The target is TrmO, a tRNA (N6-threonylcarbamoyladenosine(37)-N6)-methyltransferase from Thermodesulfobacteriota, possibly shown here as a single domain. Its site is made mainly of strands and the loops beside them, where small polar and hydrophobic residues sit among charged ones. All structures and binding effects described here are inferred by computation, not observed.

Target sequence: MHIHPVGTVSSPIKDLSLKAGESGLERQENDGEIRENHQRIKETVCDLVIAKEWQELLDGIEEFSHALVLYWPHLLDTDRRRIKKVHPMGRKDLPLTGIFATRSPARPNPILVSVVKIVEREKNILRVVGLEAVDGSPVLDIKPHVKSYDTLENPKLAPWMEQIQRELEGEDVK

Starting design, a 67-residue minibinder: SRRLRGYEIILKVAYDGQVFALVRDAEGKSDAQALGITADELEDMSEEELERVLDRALDEIEEDRRR

Computed backbone of the complex, before any changes:
């Protein structure tokens, strides 16, 4: 099986790490910075630059407010694809969890997915909000977001995920 | 960013090392055009060579718009 990228992300986000370890000050215990980063991503505007040969496949996408974007973390070290379990978000207070039960990009096939808001389309350029992809990332696929396919009300989550969601909502609710 | 023939141009590097241009005309219309060069080739180009590559890309954009 072989997948051909259909486009490229143009984004103000230049790297994955925000260089937490390189700055020496960006530790996992820096809650304010983690919250600011999540908020910044939710507001980030970027362009999906679709290859000209696939341009017409965007026809009709602008009738939707949201889309699923599938992309690949091209800057991720391929050795990290062998990781089997992690503490989610690098938090030692969370249980060691198998990669498939996480959203970690360090997985066997790092097909990443985000729900984004569609802002506008201009020819082969689709402008979106809320994509956390690094500048230059390959776009693998785009699908319209449809509630009946993509949304479940009140899903059961693992307790560690509910804890993370409560932490994020507490800051957002204020 | 840079300007050429009234267009504003930003050069971007794709995942495979290929370079493309994001282009905006004076009326605000956007286009994106592959330049057919790699980031390594771009690093070694003179400004004159790059301008010729961009001139050809703009010619292609203008030709495509006539369809």
């Amino acid at each position: 099986m072989h997948i051909h990228p259909v486009g490229t992300v143009s984004s103000p986000i230049k790297d994955l790490s925000l260089k937490a370890g390189e700055s020496g000050l960006e530790r996992q215990e820096n809650d304010g910075e983690i919250r600011e980063n999540h908020q910044r991503i939710k507001e980030t505007v970027c362009d999906l630059v679709i290859a000209k040969e696939w341009q017409e496949l965007l026809d009709g996408i602008e009738e939707f407010s949201h889309a699923l974007v599938l992309y690949w973390p091209h800057l991720l070290d391929t050795d990290r694809r062998r990781i089997k379990k992690v503490h989610p978000m690098g938090r030692k207070d969370l249980p060691l969890t198998g990669i498939f039960a996480t959203r970690s990009p360090a997985r066997p096939n790092p097909i990443l997915v985000s729900v984004v808001k569609i802002v506008e389309r201009e020819k082969n350029i689709l402008r979106v909000v809320g994509l956390e992809a690094v500048d230059g990332s390959p776009v693998l696929d785009i699908k319209p977001h449809v509630k009946s396919y993509d949304t479940l009300e009140n899903p059961k989550l693992a307790p560690w995920m509910e804890q993370i969601q409560r932490e994020l909502e507490g800051e957002d609710v204020k | 960013s840079r300007r050429l023939r009234g267009y504003e141009i930003i050069l971007k590097v794709a995942y495979d090392g290929q370079v493309f241009a994001l282009v905006r005309d004076a009326e605000g219309k956007s286009d994106a055009q592959a330049l057919g060069i790699t980031a390594d080739e771009l690093e070694d180009m003179s400004e004159e060579e790059l301008e010729r590559v961009l001139d050809r890309a703009l010619d292609e954009i203008e030709e495509d718009r006539r369809r």

The binder presents its second, third and fourth strands, a loop and part of its second helix to this site. The starting design is the first lead, and each trial is made from and compared with the current lead.

Once the K12F swap is made, binding is expected to fall sharply relative to the current lead. K12, on the binder's second strand, hydrogen-bonds to and rests against target S10, and forms a salt bridge with target D135 despite the like charge of target K14 nearby. Phenylalanine can supply neither polar interaction, which may be why the variant has no reliable docked position.

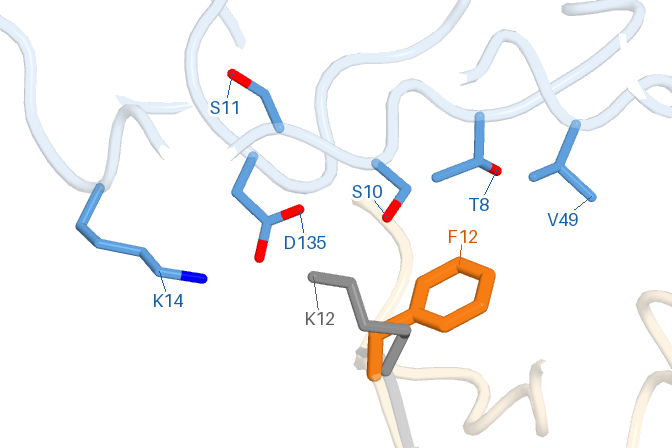
K12F laid onto the earlier pose near target S10, K14 and D135, with the old side chain gray, the new one orange and target residues blue. Here and below, any dashes link polar atoms that lie close in one sampled model; the text goes by what most predictions agree on, which may be fewer bonds.

Predicted binding strength for R24M with S30E is lower than for the current lead. On the binder's third strand, methionine removes a positive charge close to target R127. On the fourth, where S30 makes a backbone hydrogen bond to target E122, glutamate brings an acid toward an acid. Repulsion could outweigh the relief, but the variant's placement is uncertain and the swaps are not separated.

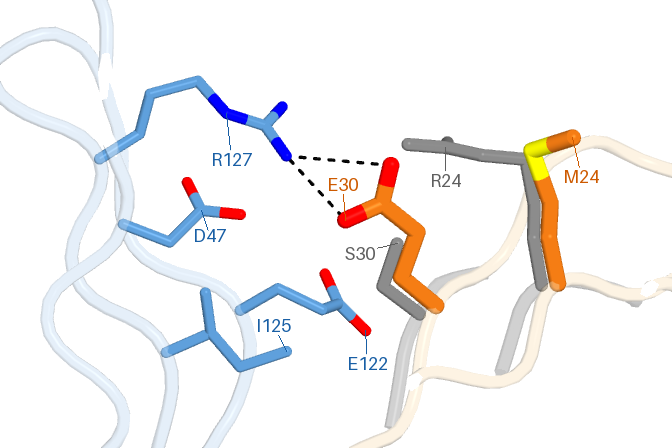
S30E and R24M with target D47, E122, I125 and R127.

Relative to the current lead, S30L with A32V makes a poorer predicted binder. Both swaps enlarge small residues on the fourth strand, where S30 meets target E122 and A32 lies against target I125. Leucine offers the acid no charge partner, and valine may crowd a close fit. Without a dependable model of the complex, both ideas are tentative.

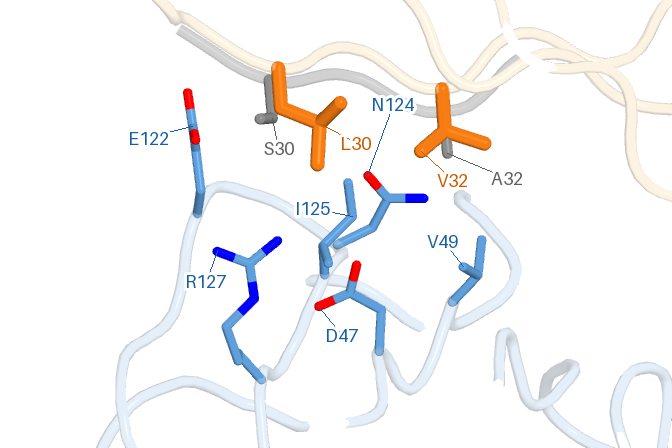
A32V and S30L near target E122, N124 and I125.

With L22I and D64E in place, binding is expected to increase greatly. On the binder's third strand, L22 only grazes target S10, V49 and I125, whereas the branched I22 packs against V49. On its second helix, the longer E64 trades a salt bridge with target K123 for packing and a salt bridge with target K52. Binder A32 also gains a backbone hydrogen bond to target N124, while binder D31 loses its salt bridge to K123. The binder seems to seat better, though neither swap can take the credit alone. This variant becomes the current lead.

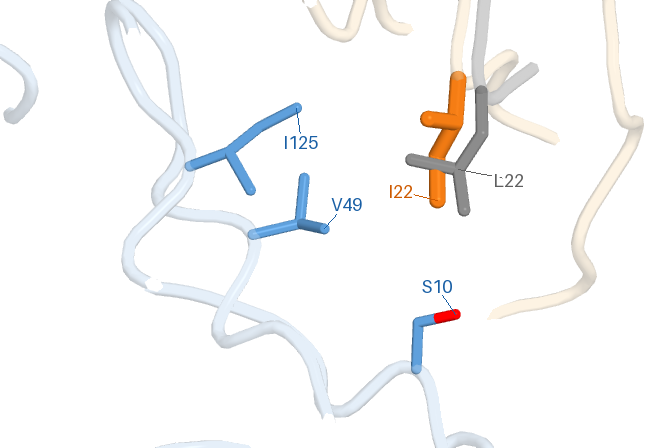
L22I with target S10, V49 and I125.

Binding for Y15D with F20Q seems, by prediction, far weaker than for the current lead. Y15, in a binder loop, lies against target P5, H74 and P138 and makes a backbone-to-backbone hydrogen bond with target G136. F20, on the third strand, covers target T8 and V49. Both aromatic rings give way to polar groups, probably ill suited to these surfaces, and no clear binding arrangement emerges.

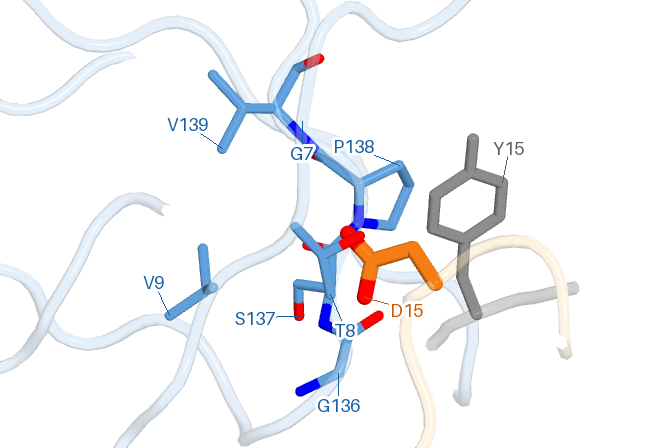
Y15D laid onto the earlier pose near target G136, S137 and P138.

Relative to the current lead, Y15D alone makes a much poorer predicted binder. The complex again cannot be modelled with confidence, so this swap is damaging even with binder F20 intact. A short, charged aspartate presumably cannot replace a broad ring against the target's prolines and histidine.

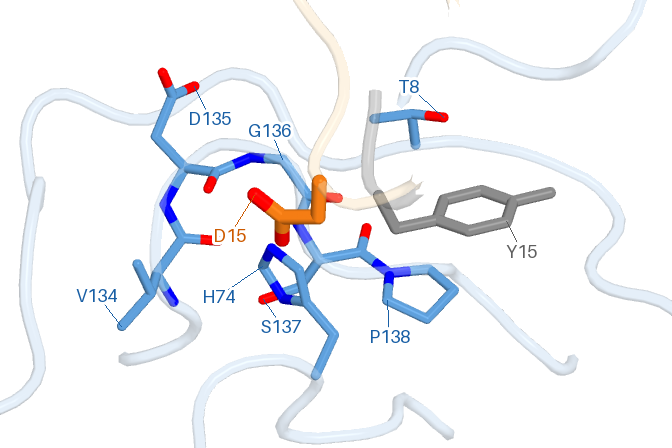
Y15D laid onto the earlier pose near target H74, D135, G136 and P138.

Once S30R is introduced, binding is expected to increase over the current lead. Where serine offers just a backbone hydrogen bond to target E122, arginine forms salt bridges with target D47 and E122 and lays its long side chain against E122 and I125. Pairing with these acids apparently outweighs the approach to positively charged target R127. S30R is carried forward.

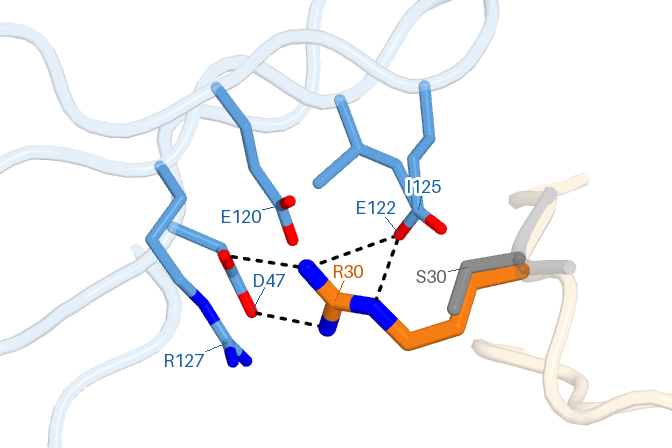
S30R with target D47, E120, E122, I125 and R127.

Computed binding strength for K12S with A32Q is far below that of the current lead. Serine lacks the charge and reach that let binder K12 pair with target D135. Glutamine adds bulk where binder A32 sits against target I125 and bonds through its backbone to N124. Either change could be responsible, and the docking is too uncertain to show which.

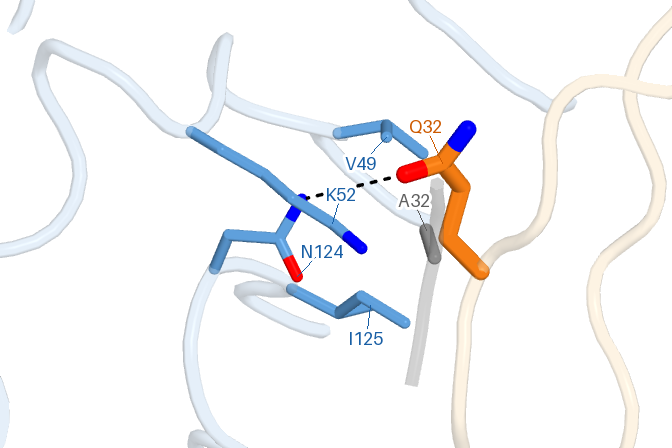
A32Q with target V49, K52, N124 and I125.

Against the current lead, I22F with R30W yields a much poorer predicted binder. Phenylalanine puts a large ring where binder I22 meets target V49, and tryptophan cannot keep the salt bridges of binder R30 to target D47 and E122. Crowding and lost charge pairing are both plausible, but the variant finds no convincing position on the target.

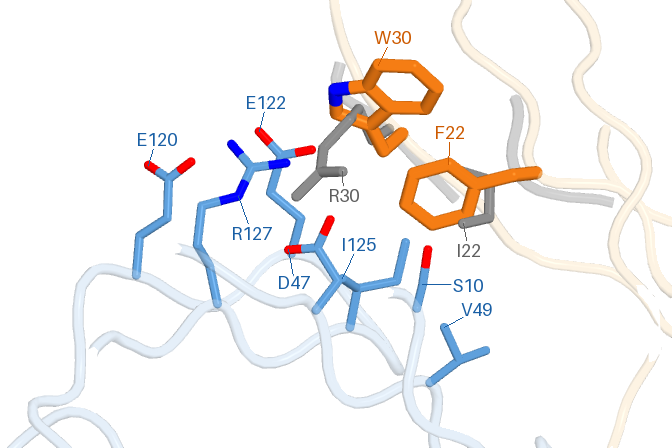
R30W and I22F near target D47, V49, E122 and I125.

With F20T and D31W, binding is expected to drop far below the current lead. The small T20 makes no lasting contact where the binder's ring covered target T8 and V49. On the fourth strand, W31 still leans on target K123 but lacks the aspartate's salt bridge to target K52. Binder I22 also loses its packing on V49, and binder A32 its hydrogen bond to target N124, suggesting that the loosening spreads beyond the swapped positions.

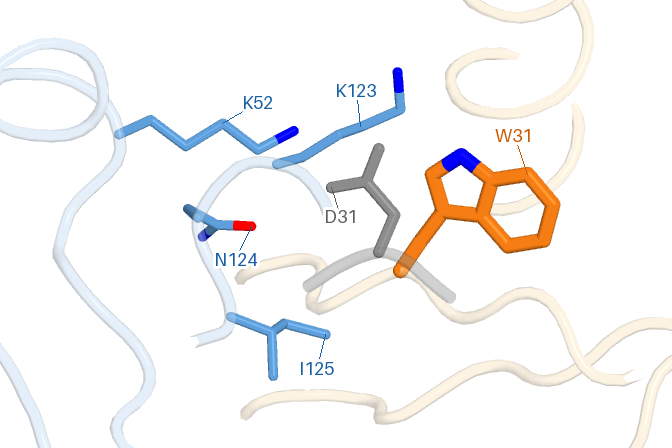
D31W with target K52, K123, N124 and I125.

Predicted binding for R30W with R65E is much weaker than for the current lead. W30 touches target E122 and makes a backbone hydrogen bond to it, but the salt bridges to target D47 and E122 and the packing on I125 are gone. On the binder's second helix, R65 hardly reaches target K123, whereas E65 forms a salt bridge with it, as binder D31 now does too. These new pairs do not appear to make up for losing R30.

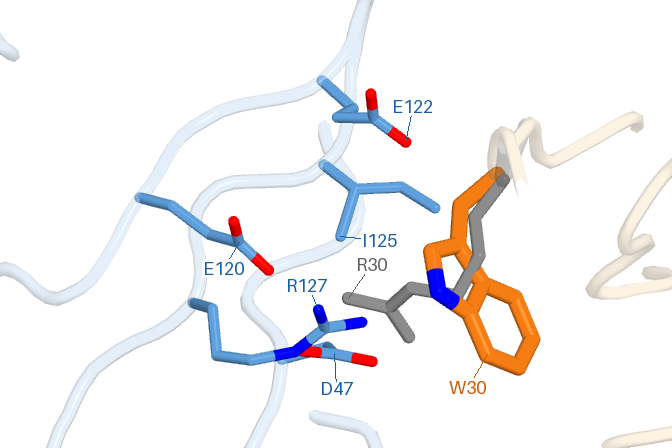
R30W with target D47, E120, E122, I125 and R127.

Relative to the current lead, Y15M with F20Y makes a far poorer predicted binder, with no trustworthy placement. Methionine is hydrophobic but lacks the flat face that binder Y15 sets against target P5, H74 and P138. Tyrosine keeps a ring at the position facing target T8 and V49. The loss of Y15 is the likelier cause, though this pair alone cannot establish that.

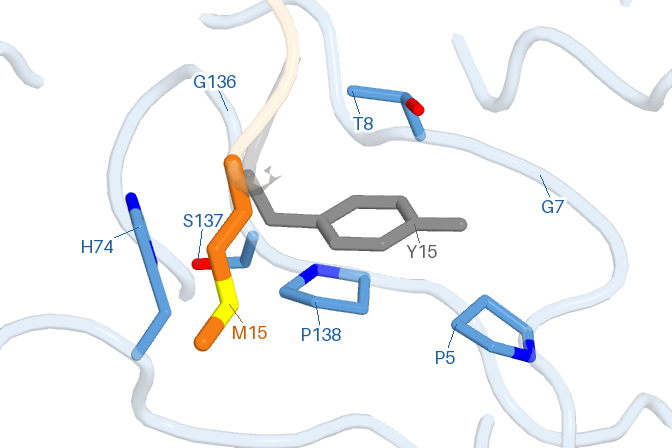
Y15M near target P5, H74, G136 and P138.

Once V13T and A14I are made together, binding is expected to decrease steeply. On the binder's second strand, V13 only brushes target G136, while A14 rests on target T8. Isoleucine may be too bulky so close to the target's strand, and threonine makes its neighboring position more polar. The modelled complex is too doubtful to settle the cause.

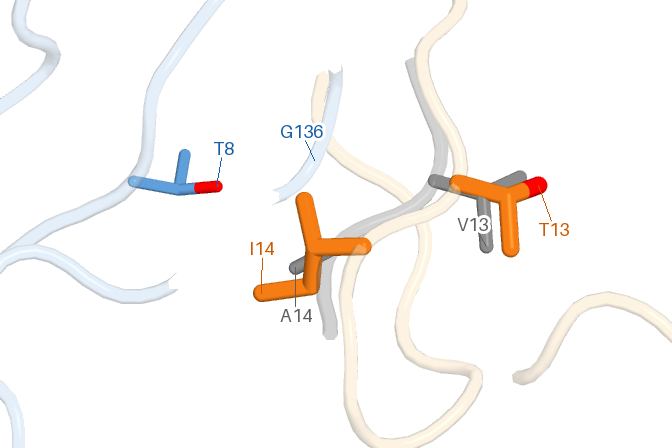
A14I and V13T with target T8 and G136.

Computed binding strength for F20Y with Q33L is higher than for the current lead. Y20 keeps the ring's packing on target T8 and V49. On the binder's fourth strand, Q33 scarcely meets target K52, whereas L33 packs against it, plausibly along the lysine's hydrocarbon stem. Binder E64 gains a hydrogen bond to target Q55, although binder I22 eases off V49. Both swaps enter the current lead, with their separate shares unknown. That Y20 is tolerated here also points to Y15M as the problem in the earlier pairing.

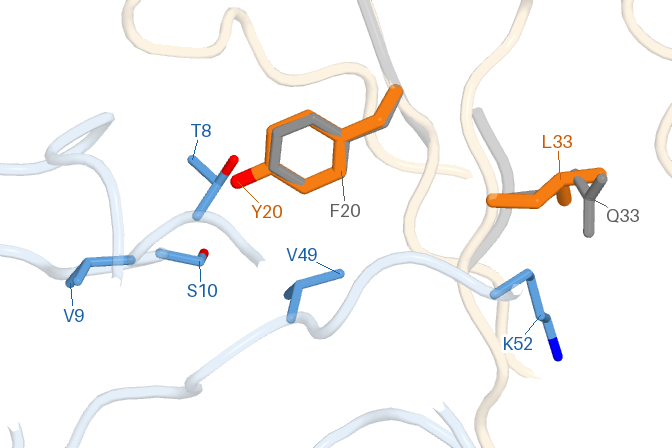
F20Y and Q33L near target T8, V49 and K52.

Compared with the current lead, Y15S with I22K gives a much poorer predicted binder. S15 still touches target H74 and P138, but loses target P5 and the backbone hydrogen bond to G136, and binder A14 comes away from target T8. Unlike the lightly engaged I22, K22 packs against and hydrogen-bonds to target S10 and pairs with target D47. Binder R30 adds a salt bridge to target E120. These polar gains seem unable to offset the weakened hold around the binder's loop.

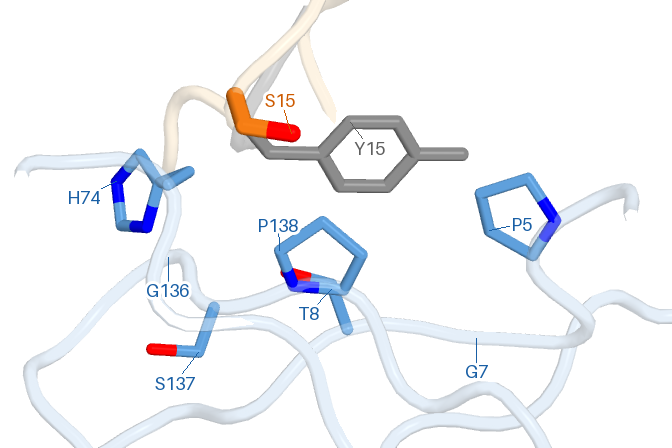
Y15S near target P5, H74, G136 and P138.

With Y15Q and G28V, binding is expected to fall well below the current lead, and the binder's position becomes uncertain. Glutamine again removes the ring that lies on target P5, H74 and P138. Valine adds a branched side chain on the fourth strand, where binder G28 barely reaches target E122. The result fits a need for Y15, although losing a flexible glycine may also matter.

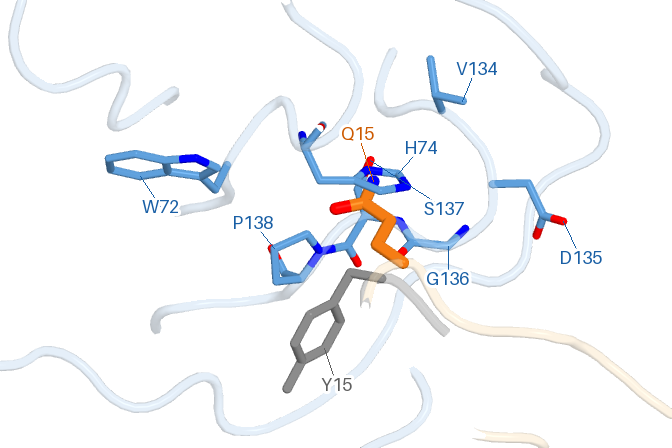
Y15Q laid onto the earlier pose near target H74, G136 and P138.

Predicted binding strength for I22L with R30S, which restores two starting residues, is far lower than for the current lead. Leucine, like isoleucine here, only skims target S10, V49 and I125. S30 keeps its backbone hydrogen bond and contact with target E122, but gives up the salt bridges to target D47 and E122 and the packing on I125. Binder E64 loses its bond to target Q55, and binder D31 regains its salt bridge to target K123, which the like-charged binder R65 also approaches. The contacts point mainly to the arginine, consistent with S30R tested alone.

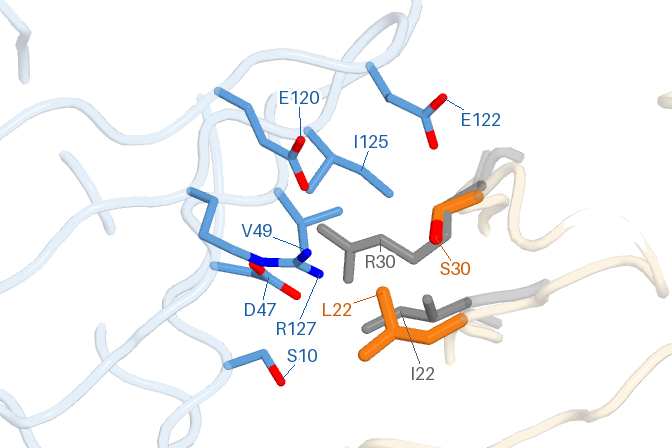
R30S and I22L near target D47, V49, E122 and I125.

The best design overall carries F20Y, L22I, S30R, Q33L and D64E. It is predicted to bind far better than the starting design, and its interface is modelled with confidence.

Final design: SRRLRGYEIILKVAYDGQVYAIVRDAEGKRDALALGITADELEDMSEEELERVLDRALDEIEEERRR

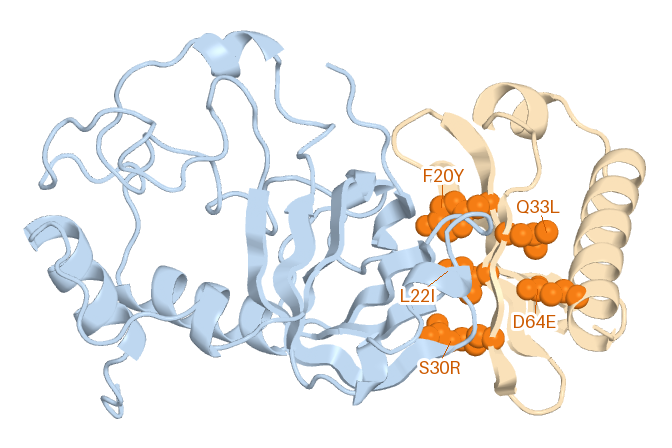
The whole final complex, with the target pale blue, the binder pale orange and side chains that differ from the start as orange spheres.

For this target, the predictions favor aromatic packing alongside well-placed charges. The clearest preferences, each backed by a single swap, are binder K12 by target S10 and D135, binder Y15 against target P5, H74 and P138, and binder R30 between target D47 and E122. Support for the rest comes from paired swaps. Binder position 20 suits phenylalanine or tyrosine over target T8 and V49, with isoleucine nearby at 22. Target K52 is well served by binder D31 and E64 for charge and L33 for packing. Alanines at binder positions 14 and 32 appear to let the chains sit close.

The predictions argue against replacing the rings at binder positions 15 and 20 with nonaromatic residues, removing the positive charges at 12 and 30, or enlarging the two alanines. In these models, new salt bridges elsewhere do not rescue a design that gives up Y15 or R30.